# A nanobody against a Rhodobacterales lysozyme inhibitor domain

Our starting design is a nanobody that lays its CDR3 loop along the target's strands, while its framework and other loops cradle a neighbouring target loop. The target is a C-type lysozyme inhibitor domain-containing protein from Rhodobacterales.

Target sequence: MCRLILTLIFLTTPLGATPVDGVYDGFDCTAPVSDQRVMIQGDQLIYYESSCRLTDPQTVEGWEGATLYWANCRGEGQDWRERTLLMTRMGGDLIVIGDGWAERYAPCLNQQQGAD

Starting nanobody: QVQLQESGGGLVQAGGSLRLSCAASGRFVGHFDNGWFRKAPGKEREFVAAIIPSNNSTYYADSVKGRFAFSRDNAKNTVYLQMNSLKPEDTAVYYCVALGLLEDDDGLFTLEIYWGQGTQVTVSS

The two are predicted to dock like this:
């Protein structure tokens, strides 16, 4: 059909639904067993033994790198729904803020520590 | 229901080598962390080696650095620990561990931790 349009779409496609996609850890990215590992993949915020599907993204005026969602979560036989704010800078920490809690996670992507 | 199966343990003289294998079976999806821990009698379980999925870098405890080499064969869902220049203090049960994704019936993923049963390594002087 339109070969040129597809090429421009690939070169100019916006960031994905969650621009913070990646692997993160609240403790130590070099630990192979961590219950503080978090993954963001597409519309999923994935925790140890629970996960959330993120919907209704809203940017926050004046806060670059912050996106507010409804998180539709499941874990250990329970379902719940909460507002969740994700904030990160490129190559920086992921900050997750929920109802009454906040956590900081270090990125595990493209780290070169211990690579000897 | 993911299962990890270790093999390759045994008795070896100091200065010798062994290669441990850990094969995963069952439903795994996506990339996952793999590592090795060991437990000697009277000691707490300690970290030995791991691979970081994002860049395939490997990490080692100071006590084994330069002697052990971790590798992964994704096509076989298997990880290996090459252990060289073995010392009596390396005597332990070695456990394979994986942090991986488990998909439920609704397409949601969760992170889960799986441990193998362990394989005994004994280094005699």
């Amino acid at each position: 059909m339109c070969r040129l349009i597809l090429t421009l779409i690939f070169l100019t496609t916006p960031l994905g639904a969650t621009p913070v996609d990646g692997v993160y850890d609240g403790f130590d990215c070099t630990a192979p067993v961590s219950d503080q590992r978090v993954m963001i993949q597409g519309d999923q915020l994935i925790y140890y033994e629970s996960s959330c599907r993120l919907t209704d993204p809203q940017t926050v005026e004046g806060w670059e790198g912050a996106t507010l969602y409804w998180a539709n979560c499941r874990g250990e036989g329970q379902d719940w729904r909460e507002r969740t704010l994700l904030m990160t800078r490129m190559g920086g920490d992921l900050i997750v803020i929920g109802d009454g809690w906040a956590e900081r996670y270090a990125p595990c992507l493209n780290q070169q520590q211990g690579a000897d | 229901q993911v299962q990890l199966q270790e093999s390759g343990g045994g008795l070896v003289q100091a200065g010798g080598s062994l290669r441990l294998s850990c094969a995963a079976s069952g439903r795994f999806v996506g990339h996952f962390d793999n590592g090795w821990f060991r437990k000697a009698p009277g000691k707490e379980r300690e970290f030995v080696a791991a691979i970081i999925p994002s860049n395939n870098s490997t990490y080692y405890a100071d006590s084994v650095k330069g002697r052990f080499a971790f590798s992964r064969d994704n096509a076989k869902n298997t990880v290996y620990l090459q252990m060289n220049s073995l010392k009596p203090e390396d005597t332990a049960v070695y456990y394979c561990v994986a942090l991986g994704l488990l998909e439920d019936d609704d397409g949601l993923f969760t992170l889960e931790i799986y441990w193998g049963q362990g394989t005994q390594v004994t280094v005699s002087s």

Every structure and change in binding here is computed, not measured. Numbering runs sequentially along each chain, without an antibody scheme. Each round makes two swaps in the nanobody and is compared with the parent sequence, the best design up to that point.

## CDR3 and the target's arginines

We begin with D33K and F109L. In CDR1, Asp33 forms a salt bridge with target Arg37; in CDR3, Phe109 lies against target Gln44 and Ile46. Predicted affinity is far lower, and no reliable pose emerges. Lysine facing arginine suggests repulsion, though the smaller leucine may contribute.

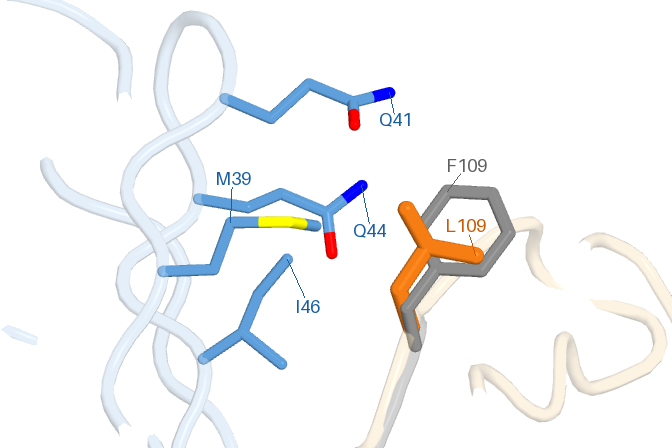
F109L beside target Gln44 and Ile46, with the old side chain gray, the new one orange and target residues blue. In every panel, a dashed line is a polar contact in that particular model; a bond that most other predictions lack is treated as absent in the text.

Round two combines T58A, at a CDR2 position without lasting contact, and L99D, where CDR3 leans on target Arg37. The pair scores far below the parent sequence and cannot be placed confidently. Burying aspartate's charge may cost more than a nearby arginine repays.

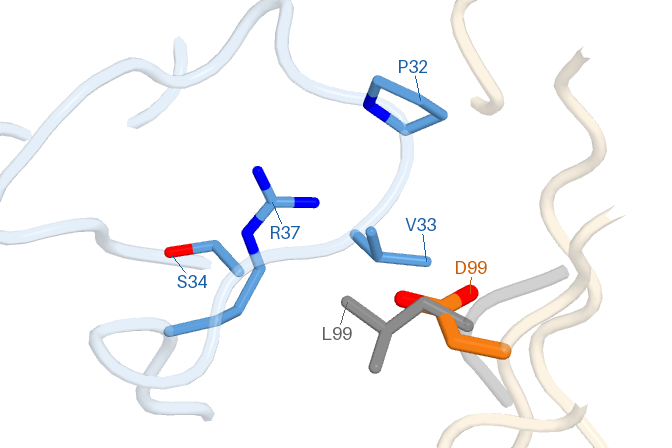
L99D with target Val33 and Arg37.

Next come L101F and D106E in CDR3. Leu101 rests on target Met39 and Ile46, and Asp106 pairs with target Arg74. These swaps are expected to hurt badly, leaving no dependable pose. Both keep their chemistry but grow, so crowding is plausible.

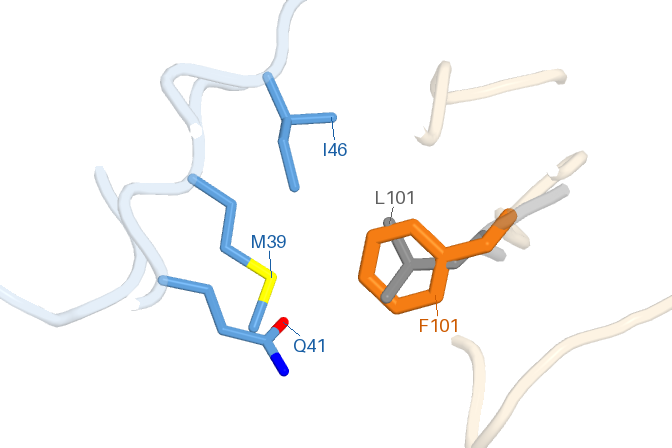
L101F with target Met39 and Ile46.

Round four brings D104T and I113V, also in CDR3. Asp104 makes another salt bridge to target Arg74, while Ile113 touches target Val33 and Tyr48. This design comes out behind in the prediction. Valine keeps both neighbours, but threonine has no stable partner, and the binder's Leu108 and Phe109 each lose a contact. Looser packing may be responsible.

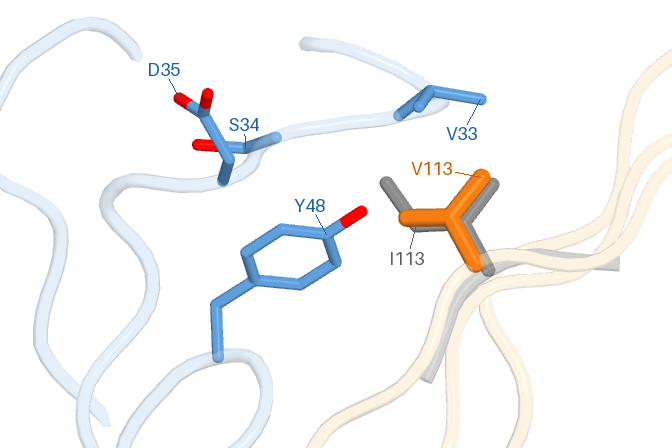
I113V with target Val33 and Tyr48.

Now consider G35R and L111R. CDR1's Gly35 grazes target Pro32. CDR3's Leu111 nestles among target Arg37, Val38, Ile46 and Tyr47, pairing its backbone with target Tyr47 and Glu49. Predicted affinity is much lower, with no convincing pose. Either arginine could be too large and charged for its surroundings.

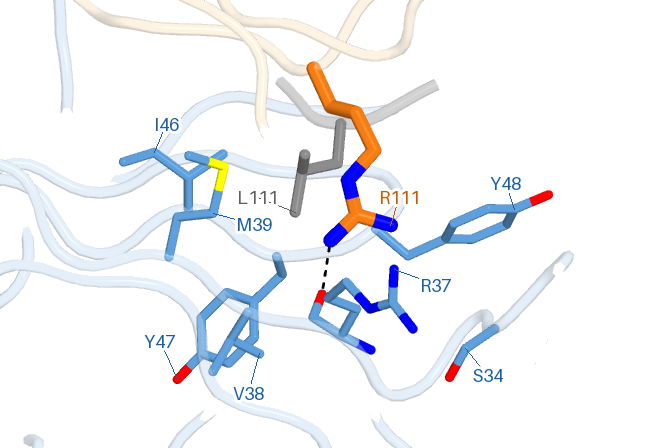
L111R among target Arg37, Val38, Ile46 and Tyr47.

Round six tries N55E, where CDR2 brushes the target's tail at Asn110 to Gln112, and I113Y, again beside target Val33 and Tyr48. It scores below the parent sequence. Glutamate finds no regular partner. Tyrosine adds target Pro32 and Ser34, but the binder's Leu99 and Leu108 lose their arginine contacts, perhaps outweighing that gain.

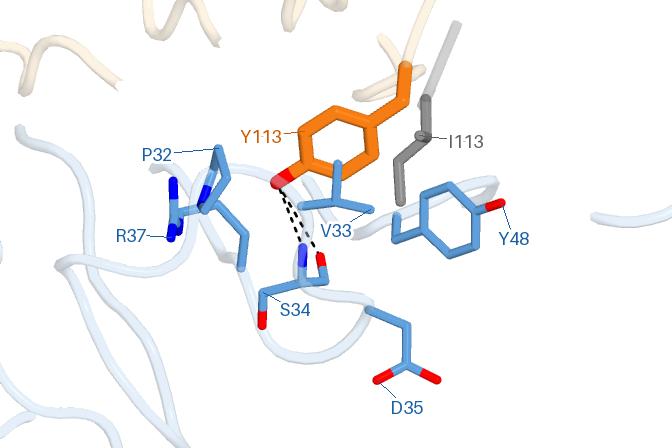
I113Y with target Pro32, Val33, Ser34 and Tyr48.

## CDR1, CDR2 and the rim near target Arg74

Then we have S54L and L108Y. CDR2's Ser54 hydrogen-bonds to the backbone of target Cys108, and CDR3's Leu108 touches target Gln44 and Arg74. The pair comes out ahead in the prediction and becomes the parent sequence. Leu54 now meets target Val23, while Tyr108 lies against target Arg53 and Arg74. The binder's Asp33 and Leu99 also reach target Val33. Aromatic rings suit arginine's flat charged group, although either swap could explain the gain.

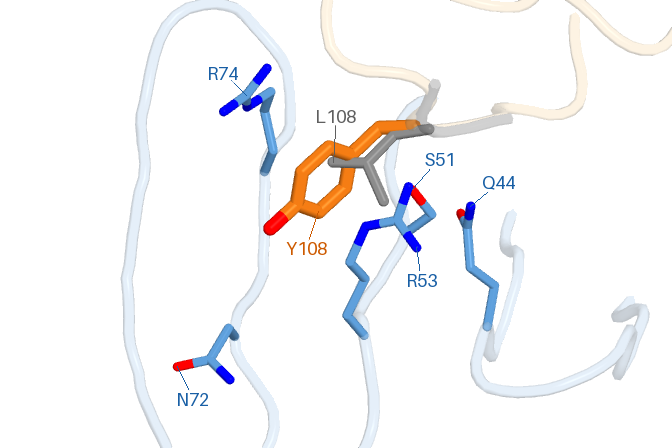
L108Y with target Gln44, Arg53 and Arg74.

Round eight changes CDR1 with F32I and D33W. Phe32 touches target Met39, and Asp33 engages target Val33 and Arg37. The swaps are expected to hurt. Isoleucine keeps its contact, but tryptophan settles along target Cys29 to Pro32, and the pose shifts, taking the binder's Phe47 and Ala50 off that proline. The missing salt bridge and added bulk are likely causes.

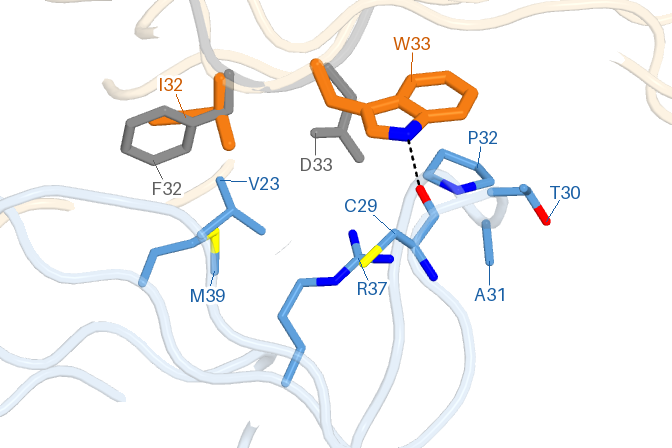
D33W and F32I, with the old binder laid onto the new pose, near target Cys29 to Pro32, Arg37 and Met39.

In CDR2 we try I52D and N55T. Ile52 skims target Cys29, Thr30 and Pro32, and Asn55 rests on target Gln111. Predicted affinity is lower. The replacements only graze target Thr30 and Asn110, respectively, and the binder's Asp33 and Leu99 each lose a contact with target Val33. A charge at position 52 may unsettle the fit around that loop.

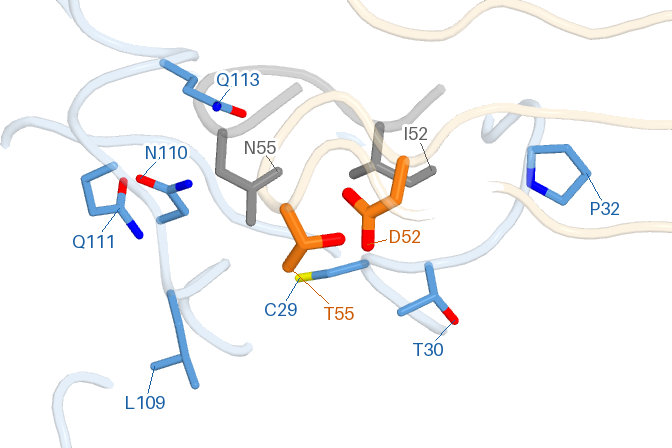
N55T and I52D near target Thr30, Pro32, Asn110 and Gln111.

Round ten introduces L99Q and Y108Q. Leu99 spans target Val33 and Arg37, while Tyr108 covers target Arg53 and Arg74. The design falls behind in the prediction. Gln99 hydrogen-bonds to target Ser34 and Gln108 to target Ser51, but neither touches the arginines. These polar bonds apparently cannot replace the packing.

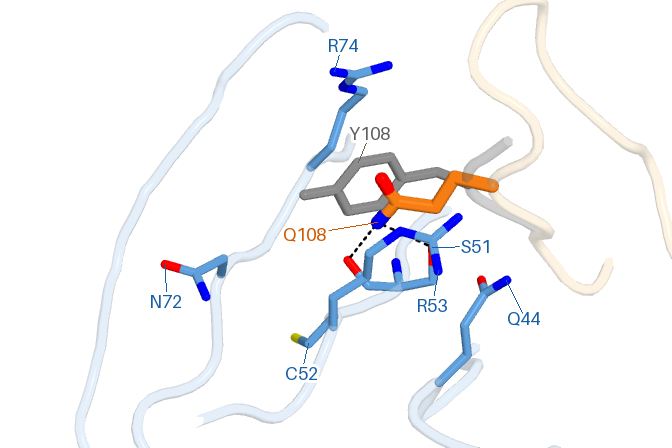
Y108Q with target Ser51, Arg53 and Arg74.

Next, L54S reverses the swap beside target Val23, and D104M replaces an aspartate paired with target Arg74. Predicted affinity is about the same. Serine brushes the target's tail, while methionine lies against the arginine. Neither Leu54 nor this salt bridge seems essential, though the effects could cancel.

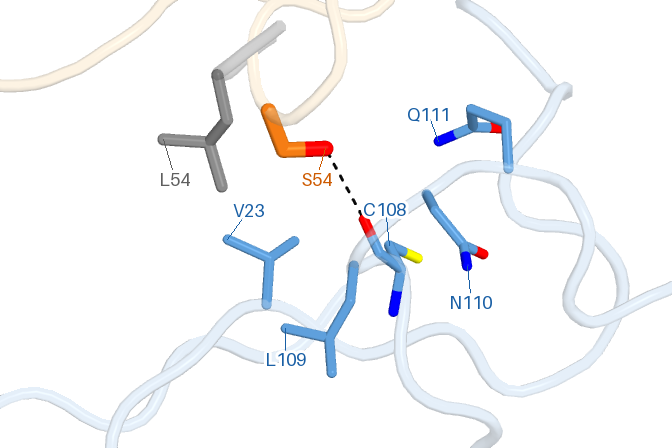
L54S near target Val23, Leu109 and Gln111.

Round twelve pairs F32L, at the contact with target Met39, and D104Y, at that same salt bridge. It scores above the parent sequence and takes its place. Neither new side chain holds a lasting contact with the target, so the contacts do not explain the gain.

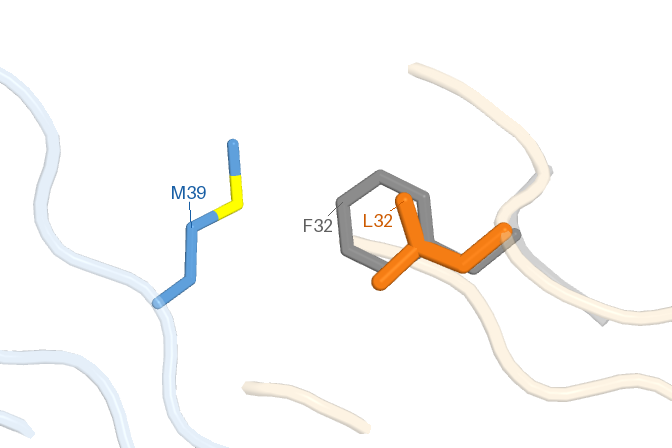
F32L with target Met39.

## Along the target's strands

We turn to N55T and F109K. Asn55 now grazes target Cys29; Phe109 touches target Gln44 and Ile46, with backbone hydrogen bonds to target Gln44 and Ser51. The design scores level with the parent sequence, which we keep. Threonine still grazes the cysteine. Lysine preserves the backbone bonds and Ile46 contact and adds a hydrogen bond to target Gln41, possibly compensating for the ring.

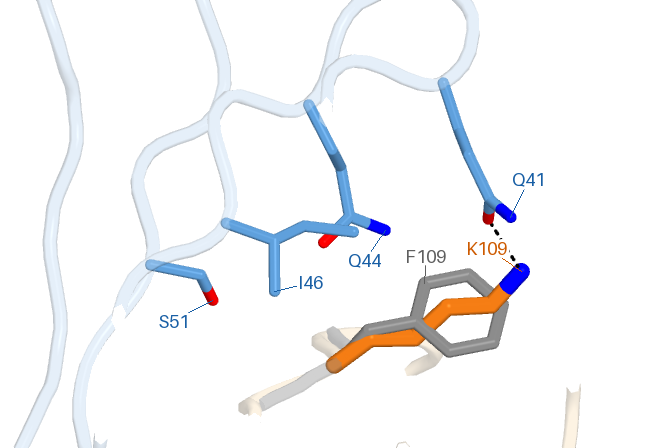
F109K with target Gln41, Gln44, Ile46 and Ser51.

Round fourteen combines L99Y, beside target Val33 and Arg37, with L111R, amid target Arg37, Val38, Ile46 and Tyr47. Predicted affinity is far lower, and the pose is unresolved. Both designs carrying Arg111 behave this way, suggesting a poorly tolerated charge, though Tyr99 may also crowd the site.

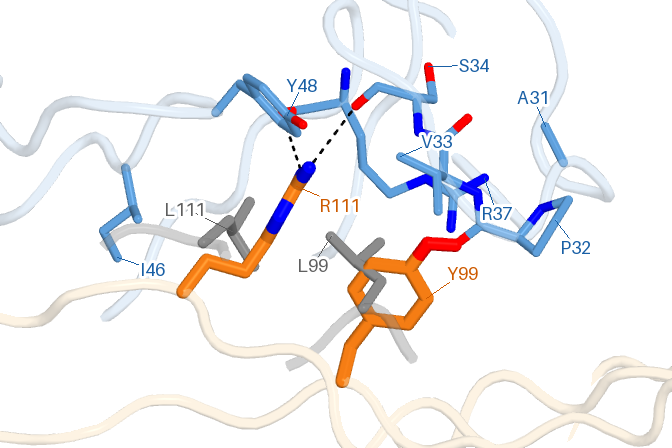
L111R and L99Y near target Val33, Arg37 and Ile46.

Now P53V, at a CDR2 position without persistent contact, accompanies F109K, again beside target Gln44 and Ile46. The prediction is essentially unchanged, and the parent sequence stays. Valine finds no steady partner, while lysine repeats its earlier contacts, suggesting that position 109 needs no ring.

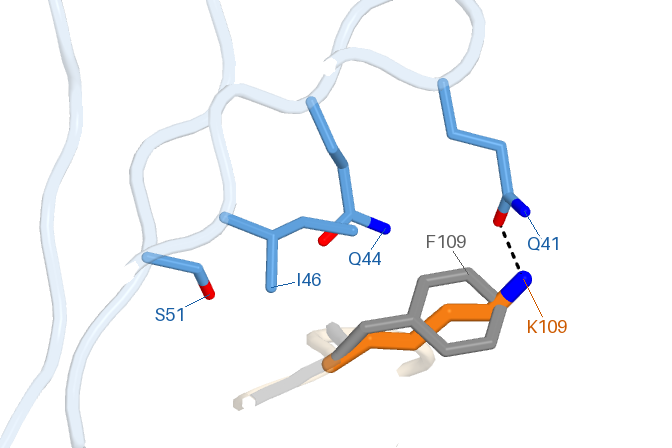
F109K beside target Gln41, Gln44 and Ile46.

Round sixteen makes T110S and E112R in CDR3. Thr110 touches target Glu49 and Ser50, and Glu112 sits against that like-charged glutamate. The pair is expected to hurt. Both replacements keep their neighbours, but Arg112 forms no salt bridge, while the binder's Tyr104 and Asp105 gain bonds to target Arg74. The contacts leave the decline unexplained, though threonine may support an extended backbone better than serine.

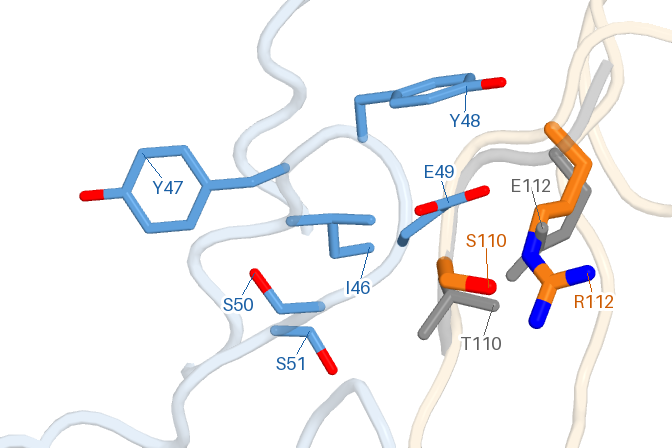
T110S and E112R with target Glu49 and Ser50.

## What this target wants

The best design, from round twelve, carries F32L, S54L, D104Y and L108Y. Its predicted affinity is far higher than the start's, with moderate confidence in the modelled interface.

Final nanobody: QVQLQESGGGLVQAGGSLRLSCAASGRFVGHLDNGWFRKAPGKEREFVAAIIPLNNSTYYADSVKGRFAFSRDNAKNTVYLQMNSLKPEDTAVYYCVALGLLEYDDGYFTLEIYWGQGTQVTVSS

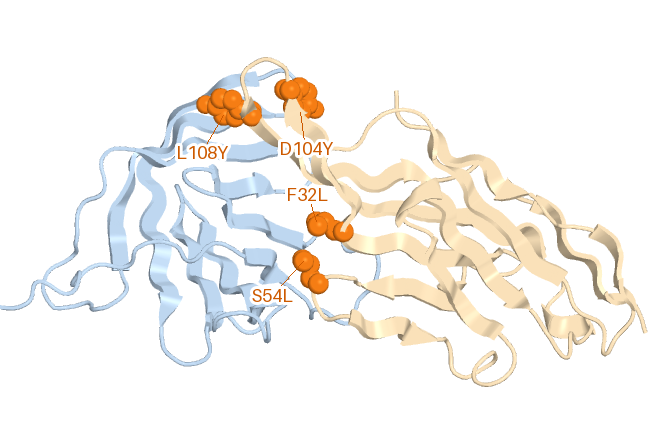
The whole final complex, with the target pale blue, the binder pale orange and side chains that differ from the start as orange spheres.

Because swaps come in pairs, individual preferences remain inferences. The predictions favor a CDR3 that hydrogen-bonds through its backbone at 109 and 111, with leucines at 99, 101 and 111 and isoleucine at 113 covering the surface around target Val33, Arg37, Ile46 and Tyr48. They favor binder Asp33 opposite target Arg37, Asp106 opposite target Arg74, and Tyr108 across target Arg53 and Arg74. Binder Phe47, Ala50, Ile52 and Tyr59 supply packing around target Thr30 and Pro32.

Binder position 104 appears not to need an acid, and 109 accepts lysine as well as phenylalanine. The predictions argue against charge or extra bulk at the central leucines, against replacing Asp33, and against trading packing for polar bonds.